Client: The target is an HxlR family DNA-binding transcriptional regulator from Sphingomonas: MSEAAAIDPAISADDPLEPLEGRWVLRILICLNAGAHRFADLRSAIPRVSANILTDRLRTLECAGLVERRYLPAPYASHVYALTEVATSLKTTLDGLASWRASQSKMSIPSRRPGKEQSR

The starting minibinder is: MELEVVELLSLRREADEIYLVTFRADDGVAYAVLYELRREGGRLRVDPIAVFSARGPVSPRRERAAERAARRLVRELHR

The predicted pose of the binder on its target:
């Protein structure tokens, strides 16, 4: 029984974590885990992300099979991004991240005053 | 490959500099192309973001053709 360890061709040879490591990616996935979003709504939900960066991240996630585009024709002419069925294995993990994130926002956020010095 | 616009279906602003143009092409398919529009020193720059089609996913070749068709159409609309 030899497993000349064929690396799964569907994953390609890349680490499956790699598509998740870009800046903004976890925030995108958390948003889409809560529901499909239009591009402009994603950008609005993620302050400081540029359209170019968001486009690149979404295309990477699409290539990884985690995100897909959906277009609903008239009368609702909707263009949205959504998690794919392949991303089902991530939903529990993303739920956990979203819950952890929500629990952190209940805590007071320390002032960001670097000049407080090294006050620790 | 080239797609020719047969009918403009809609053009609307989605946010600040982001617009969506929807058109029917000569292949019978309706495309919606999301793009960013900028003016740089009097020049109009059209940067496509995404292509959507009523028939679902679009091949890379067809996506690029729809982007080119959208760019031509948008430049005429903003002249």
């Amino acid at each position: 029984m030899s497993e000349a360890a064929a690396i799964d061709p569907a994953i390609s040879a890349d680490d499956p974590l790699e598509p998740l490591e870009g800046r903004w990616v976890l925030r995108i996935l958390i948003c889409l885990n809560a529901g499909a979003h239009r591009f402009a709504d994603l950008r609005s939900a993620i302050p400081r992300v540029s359209a170019n960066i968001l486009t690149d991240r979404l295309r990477t996630l699409e290539c990884a099979g985690l995100v897909e585009r959906r277009y609903l024709p008239a009368p609702y002419a909707s263009h949205v991004y959504a998690l794919t069925e392949v991303a089902t294995s991530l939903k529990t993990t993303l739920d956990g991240l979203a819950s952890w994130r929500a629990s952190q926002s209940k805590m007071s956020i320390p002032s960001r005053r670097p000049g407080k010095e090294q006050s620790r | 490959m080239e797609l020719e616009v047969v009918e403009l279906l809609s053009l609307r602003r989605e946010a600040d500099e982001i617009y969506l143009v929807t058109f029917r092409a000569d292949d019978g398919v309706a495309y919606a192309v999301l793009y960013e529009l900028r003016r740089e020193g009097g020049r109009l720059r059209v940067d496509p973001i995404a292509v959507f089609s009523a028939r679902g996913p679009v091949s890379p070749r067809r996506e690029r053709a729809a982007e080119r068709a959208a760019r031509r159409l948008v430049r005429e609309l903003h002249r």

How does it sit?

Consultant: All structures and binding outcomes here are computed predictions, with nothing measured experimentally. The binder's fourth strand makes backbone hydrogen bonds from Ile49 to target Arg59 and from Val51 to target Arg69. Its Ile18, Leu34 and Ile49 gather around target Phe39, while Leu20 and Phe52 meet target His79. From its helix, Glu63 and Glu67 form salt bridges with target Arg69 and Arg59, respectively.

Client: Binder Glu14 grazes target Arg38 and Ala40. Does E14I reduce the hold?

Consultant: Yes, the predicted hold falls sharply, and no reliable pose emerges. Even with so little contact, this spot may need a polar side chain.

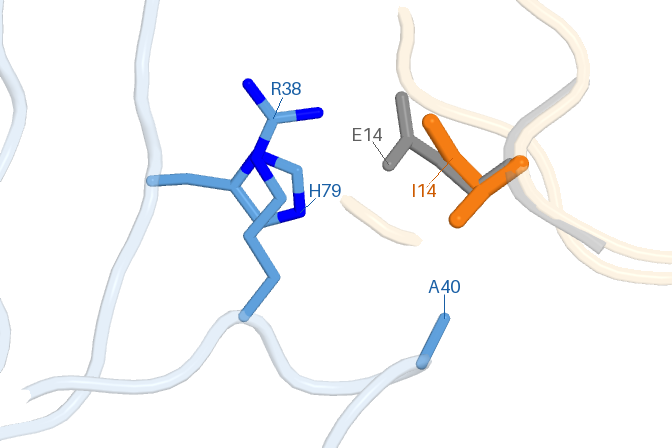
E14I overlaid on the earlier pose near target Arg38, Ala40 and His79, with the old side chain gray, the new orange and target residues blue. In every panel, a dashed line is a polar contact in that particular model; the text counts only contacts that most of the models share.

Client: Binder Leu34 rests against target Phe39. Is binding stronger or weaker with L34A?

Consultant: Much weaker, by prediction, with no settled placement. Alanine is probably too short to cover the aromatic ring.

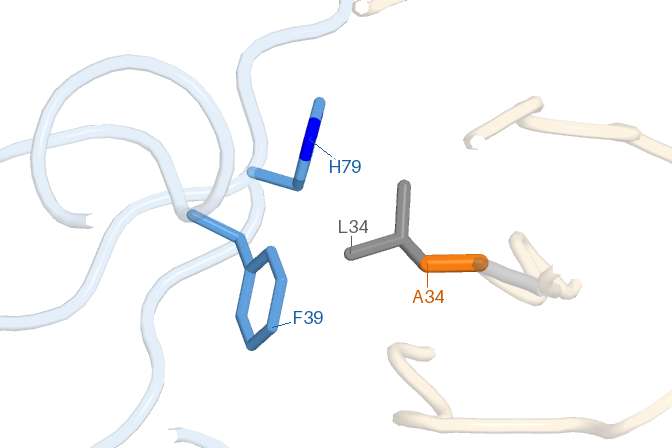
L34A overlaid on the earlier pose, with target Phe39 and His79.

Client: What's the verdict on E36P, where the binder's glutamate brushes target Arg43 and Ala51?

Consultant: Unfavorable: far weaker predicted binding and an uncertain pose. Proline lacks a backbone NH and may disrupt the third strand.

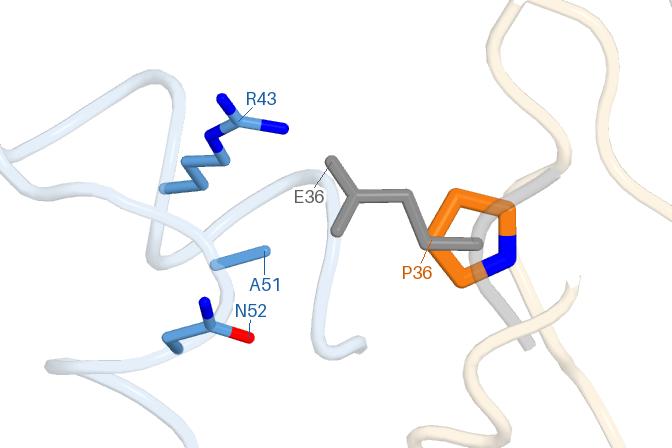
E36P overlaid on the earlier pose, with target Arg43, Ala51 and Asn52.

Client: Does L34K, replacing that leucine against target Phe39, loosen the grip?

Consultant: Yes, greatly in the prediction, which finds no convincing fit. Lysine has length but brings charge, so together with alanine it suggests a need for nonpolar bulk.

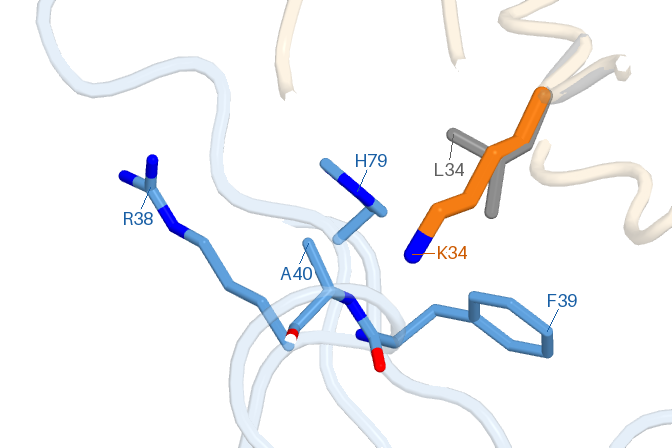
L34K overlaid on the earlier pose, with target Arg38, Phe39, Ala40 and His79.

Client: Binder Phe52 nestles against target Arg69, His79 and Tyr81, and Ser53 skims target Tyr71. Stronger or weaker with F52Y and S53G?

Consultant: Predicted to be much weaker, without a dependable pose. The hydroxyl may crowd the site, or glycine may slacken the strand; this candidate cannot separate the two.

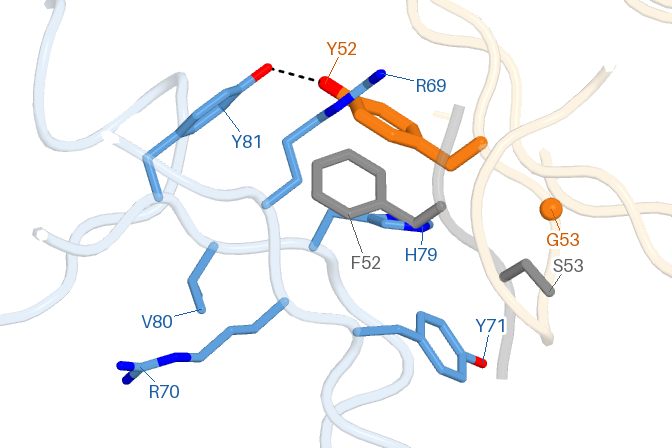
F52Y and S53G, with target Arg69, Arg70, Tyr71, His79, Val80 and Tyr81.

Client: Ala66, in the binder's helix, has no consistent target contact. How does A66V fare?

Consultant: Favorably: predicted binding is stronger, making this the best design so far. Valine has no consistent contact either, so the interface doesn't explain the gain.

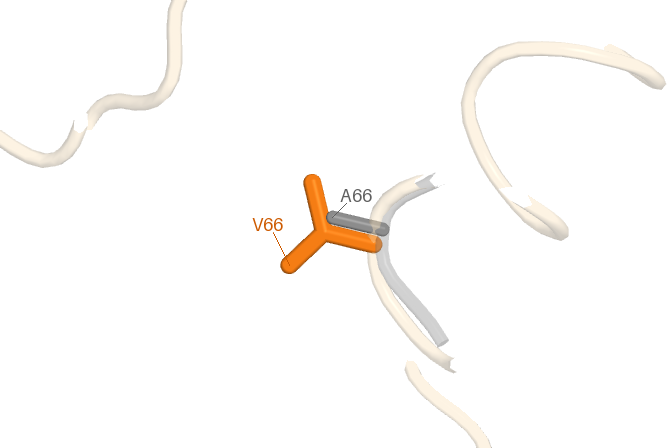
A66V, with no target residue near enough to draw.

Client: With Val66 carried forward, does V51D weaken the hold? Binder Val51 hydrogen-bonds through its backbone to target Arg69.

Consultant: Yes, the computed hold drops steeply, leaving no trustworthy pose. Aspartate is a poor strand former and may unsettle that backbone pairing, despite the arginines nearby.

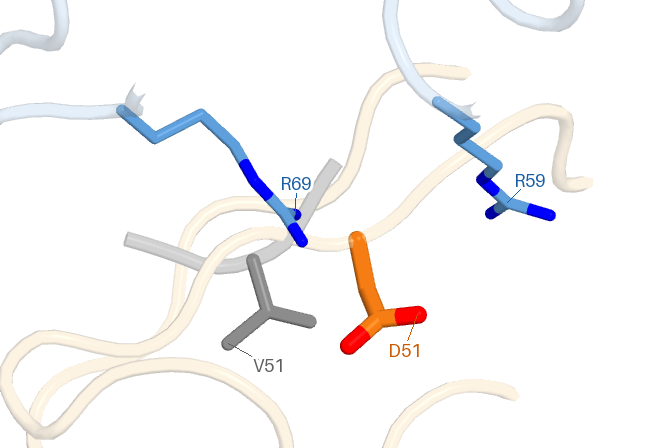
V51D, with target Arg59 and Arg69.

Client: Binder Ile49 touches target Phe39 and Thr55 and bonds to Arg59, while Glu63 now pairs with target Arg59 and Arg69. Stronger or weaker with I49M and E63A?

Consultant: Far weaker in the model, with no clear placement. Removing the acid between the arginines is a plausible cause, though the flexible methionine could contribute.

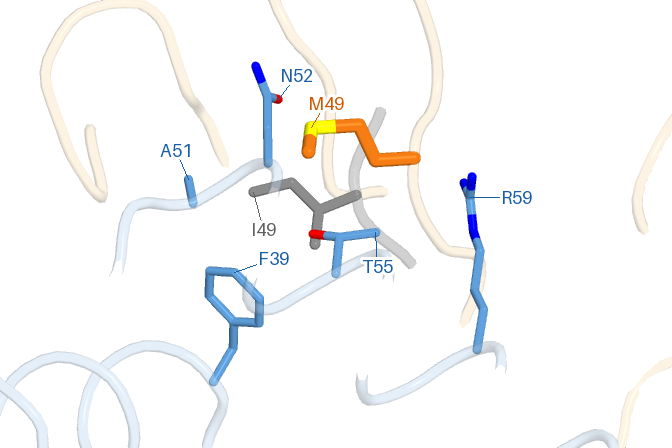
I49M, with target Phe39, Ala51, Asn52, Thr55 and Arg59.

Client: Binder Arg12 sits near the like-charged target Arg38, and Ile18 leans on target Phe39. Your verdict on R12Q with I18E?

Consultant: Favorable: stronger predicted binding, and both mutations carry forward. Gln12 lightly touches target His79, and Glu18 forms a salt bridge with target Arg43. Binder Glu17 loses its own bridge to that arginine, and Ala50 its packing against target Arg69. Better charge matching probably helps, but neither mutation can be credited alone.

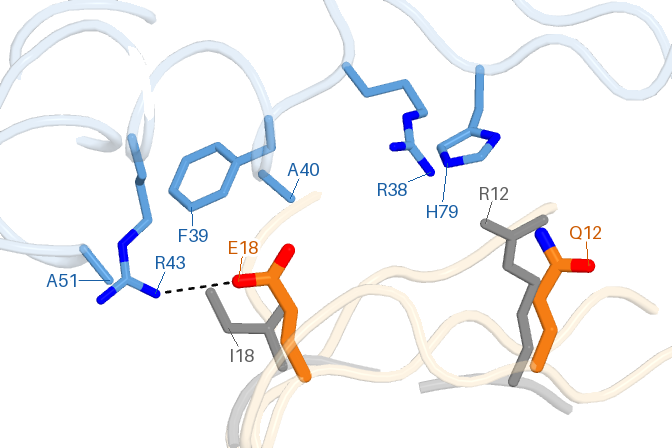
I18E and R12Q, with target Arg38, Phe39, Ala40, Arg43, Ala51 and His79.

Client: Does E63D, shortening the binder acid that bridges target Arg59 and Arg69, reduce the hold?

Consultant: Yes, the expected hold is greatly reduced. Asp63 only grazes target Arg59, and both salt bridges vanish. The charge is unchanged, so reach appears to matter.

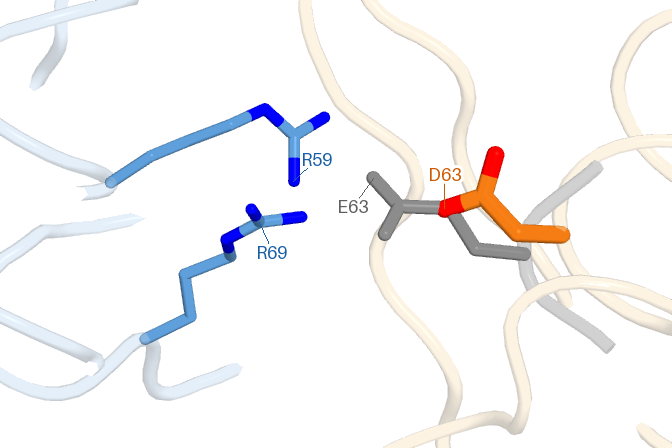
E63D, with target Arg59 and Arg69.

Client: Ala54, in a binder loop, lies against target Tyr71 and Pro73. Stronger or weaker with A54H?

Consultant: Much weaker, as modelled, and the pose is unresolved. Histidine is probably too bulky for that space.

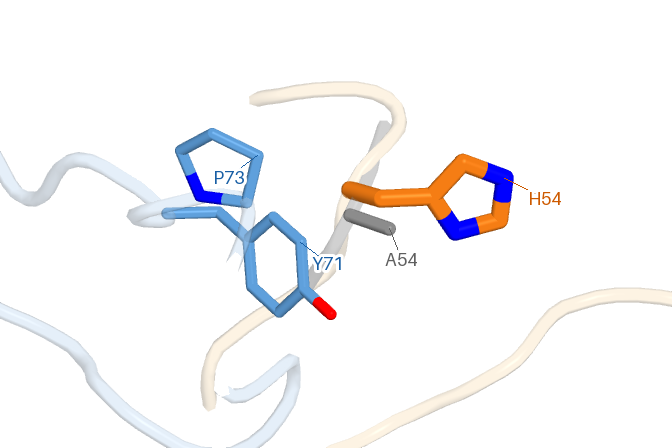
A54H, with target Tyr71 and Pro73.

Client: Binder Ala50 brushes target Arg69 and Tyr81, while Phe52 now contacts target Arg69, Tyr71, His79, Val80 and Tyr81. What about A50P with F52Y?

Consultant: Unfavorable: far weaker predicted binding, with no credible pose. Proline could distort the pairing strand. Tyrosine is again suspect, but never appears alone.

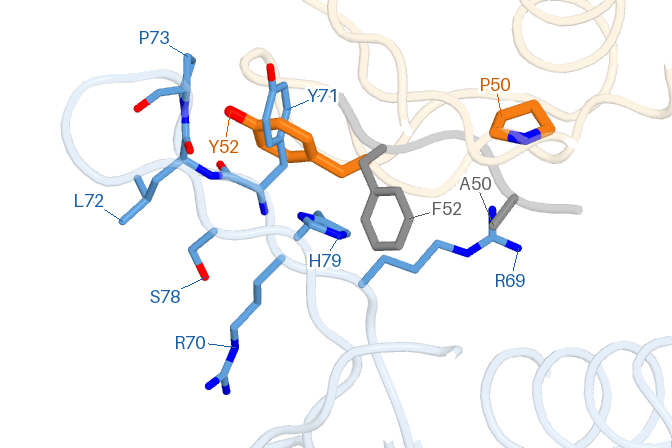
F52Y and A50P overlaid on the earlier pose, with target Arg69, Arg70, Tyr71, Leu72, Pro73, Ser78 and His79.

Client: Does Q12S with F52V lessen the grip? Binder Gln12 skims target His79, and Phe52 fills the site just described.

Consultant: Yes, the predicted grip is far poorer, with no stable placement. Valine likely leaves much of that site empty, although serine's share is unknown.

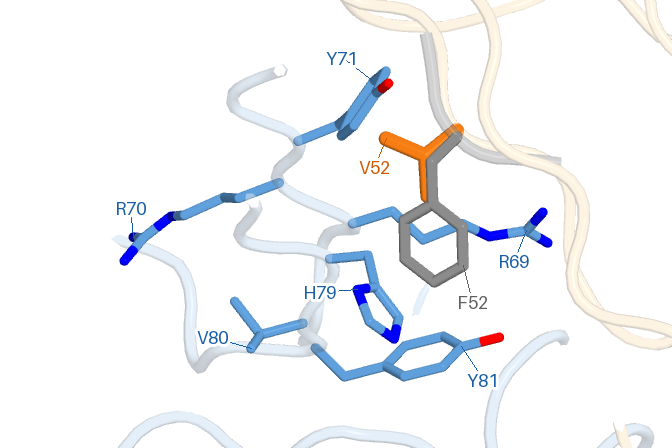
F52V overlaid on the earlier pose, with target Arg69, Arg70, Tyr71, His79, Val80 and Tyr81.

Client: Binder Leu20 rests on target His79, and Glu63 still bridges the target's arginines. Stronger or weaker with L20M and E63Q?

Consultant: Computed to be much weaker, without a reliable pose. Glutamine keeps the length but loses the charge, which fits a need for both, though methionine may also cost something.

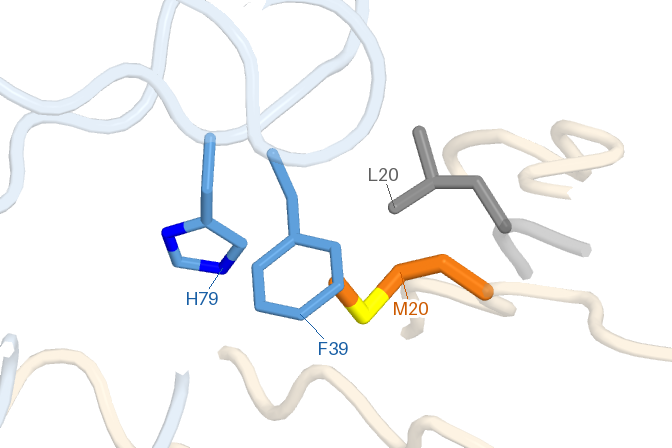
L20M, with target Phe39 and His79.

Client: Binder Ala30 only just reaches target Tyr71 and Pro73. What's the verdict on A30L?

Consultant: Favorable: stronger predicted binding, so this becomes the best design so far. Leu30 packs against target Pro73, probably closing a gap with nonpolar surface.

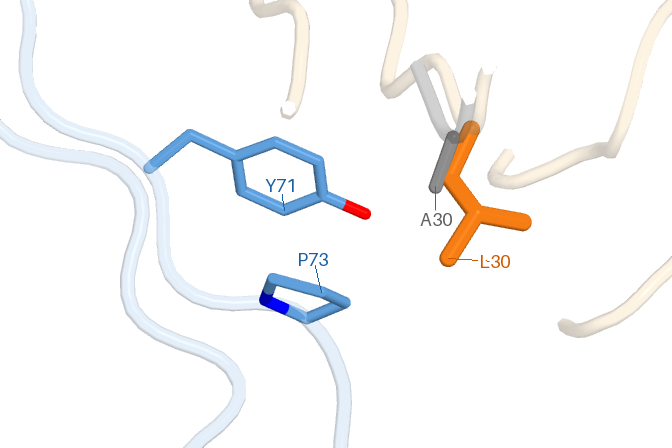
A30L, with target Tyr71 and Pro73.

Client: Binder Thr22 grazes target Tyr71, and Ile49 sits against target Phe39. Does T22E with I49F reduce the hold?

Consultant: No, the modelled hold becomes firmer, and both are kept. Glu22 lies against target Tyr71 and hydrogen-bonds to it. Phe49 meets target Phe39 and makes the backbone bond to Arg59. These gains seem to outweigh the lost salt bridges from binder Glu18 and Glu36 to target Arg43, though either mutation could be responsible.

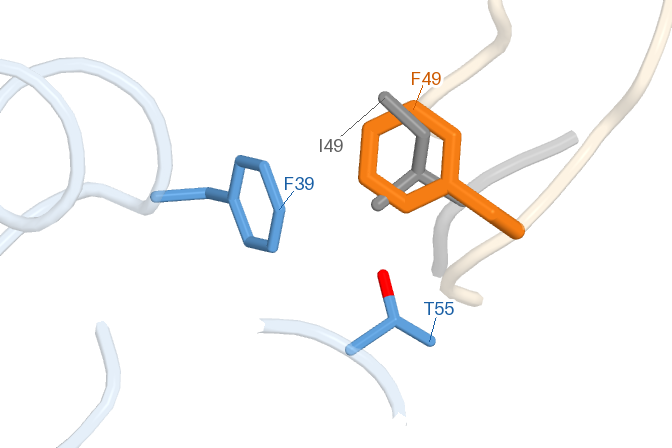
I49F, with target Phe39 and Thr55.

Client: Stronger or weaker with F49Q, replacing that ring against target Phe39?

Consultant: Much weaker, by prediction. Gln49 touches target Ala51 and hydrogen-bonds to target Asn52 and Thr55, and binder Glu18 regains its bridge to target Arg43. Those polar contacts apparently cannot replace the lost ring packing and backbone bond.

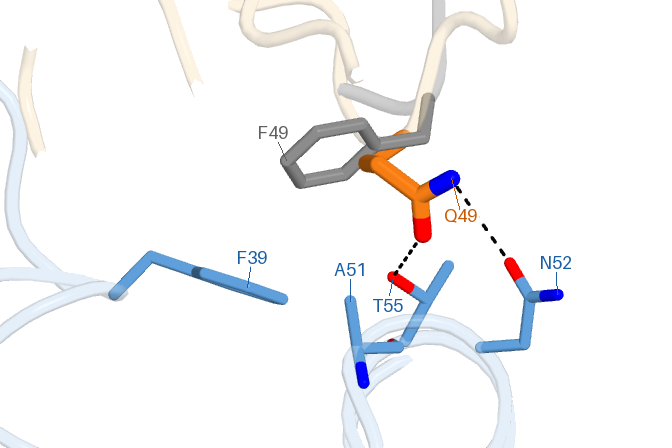
F49Q, with target Phe39, Ala51, Asn52 and Thr55.

Client: Binder Ala32 lies against target Tyr71. Your verdict on A32N?

Consultant: Unfavorable: far weaker predicted binding, and no convincing pose. A larger, polar side chain probably fits badly against the ring.

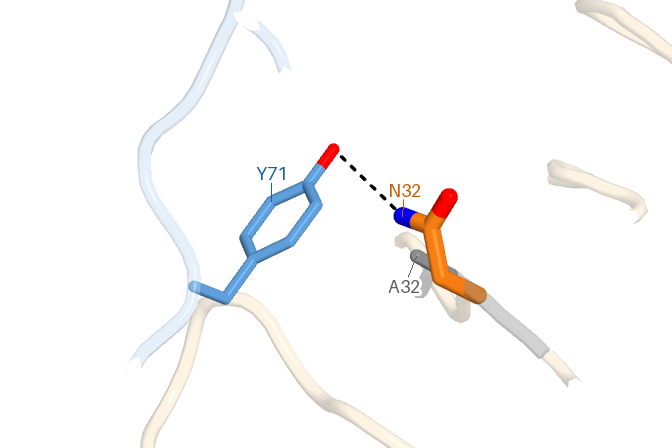
A32N, with target Tyr71.

Client: Which design is best overall?

Consultant: The one combining R12Q, I18E, T22E, A30L, I49F and A66V. It is predicted to bind far better than the start, with a confidently modelled interface: MELEVVELLSLQREADEEYLVEFRADDGVLYAVLYELRREGGRLRVDPFAVFSARGPVSPRRERAVERAARRLVRELHR

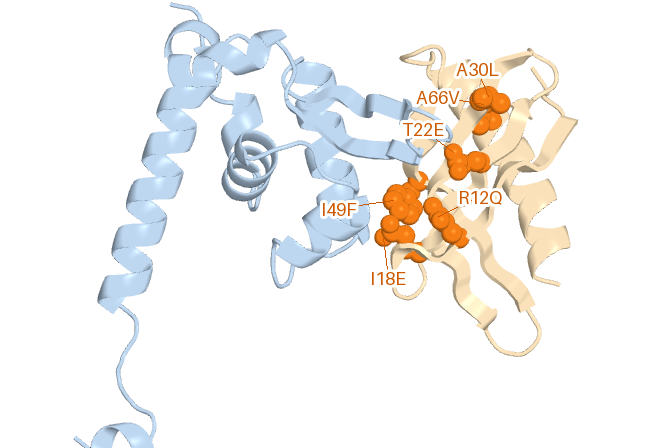
The final complex, with the target pale blue, the binder pale orange and side chains that differ from the start as orange spheres.

Client: So what does this target want from a binder?

Consultant: The predictions favor an intact fourth strand, with binder positions 49 and 51 making backbone bonds to target Arg59 and Arg69, and Glu63 supplying the charge and reach to bridge both. They favor nonpolar bulk against target Phe39, from Leu34 and Phe49, and Phe52 in the site lined by target Arg69, Tyr71, His79, Val80 and Tyr81.

Around target Tyr71 and Pro73, they favor small alanines at binder positions 32 and 54, a leucine at 30 and, less certainly, a hydrogen-bonding glutamate at 22. Target His79 takes packing from binder Leu20 and, in the final design, a hydrogen bond from Glu14.

They disfavor proline in the binder's strands, aspartate at 51 or 63, isoleucine at 14, polar replacements facing target Phe39 and extra bulk at 32 or 54. Positive charge near target Arg38 and substitutions for Phe52 also look risky, though that evidence comes only from paired mutations.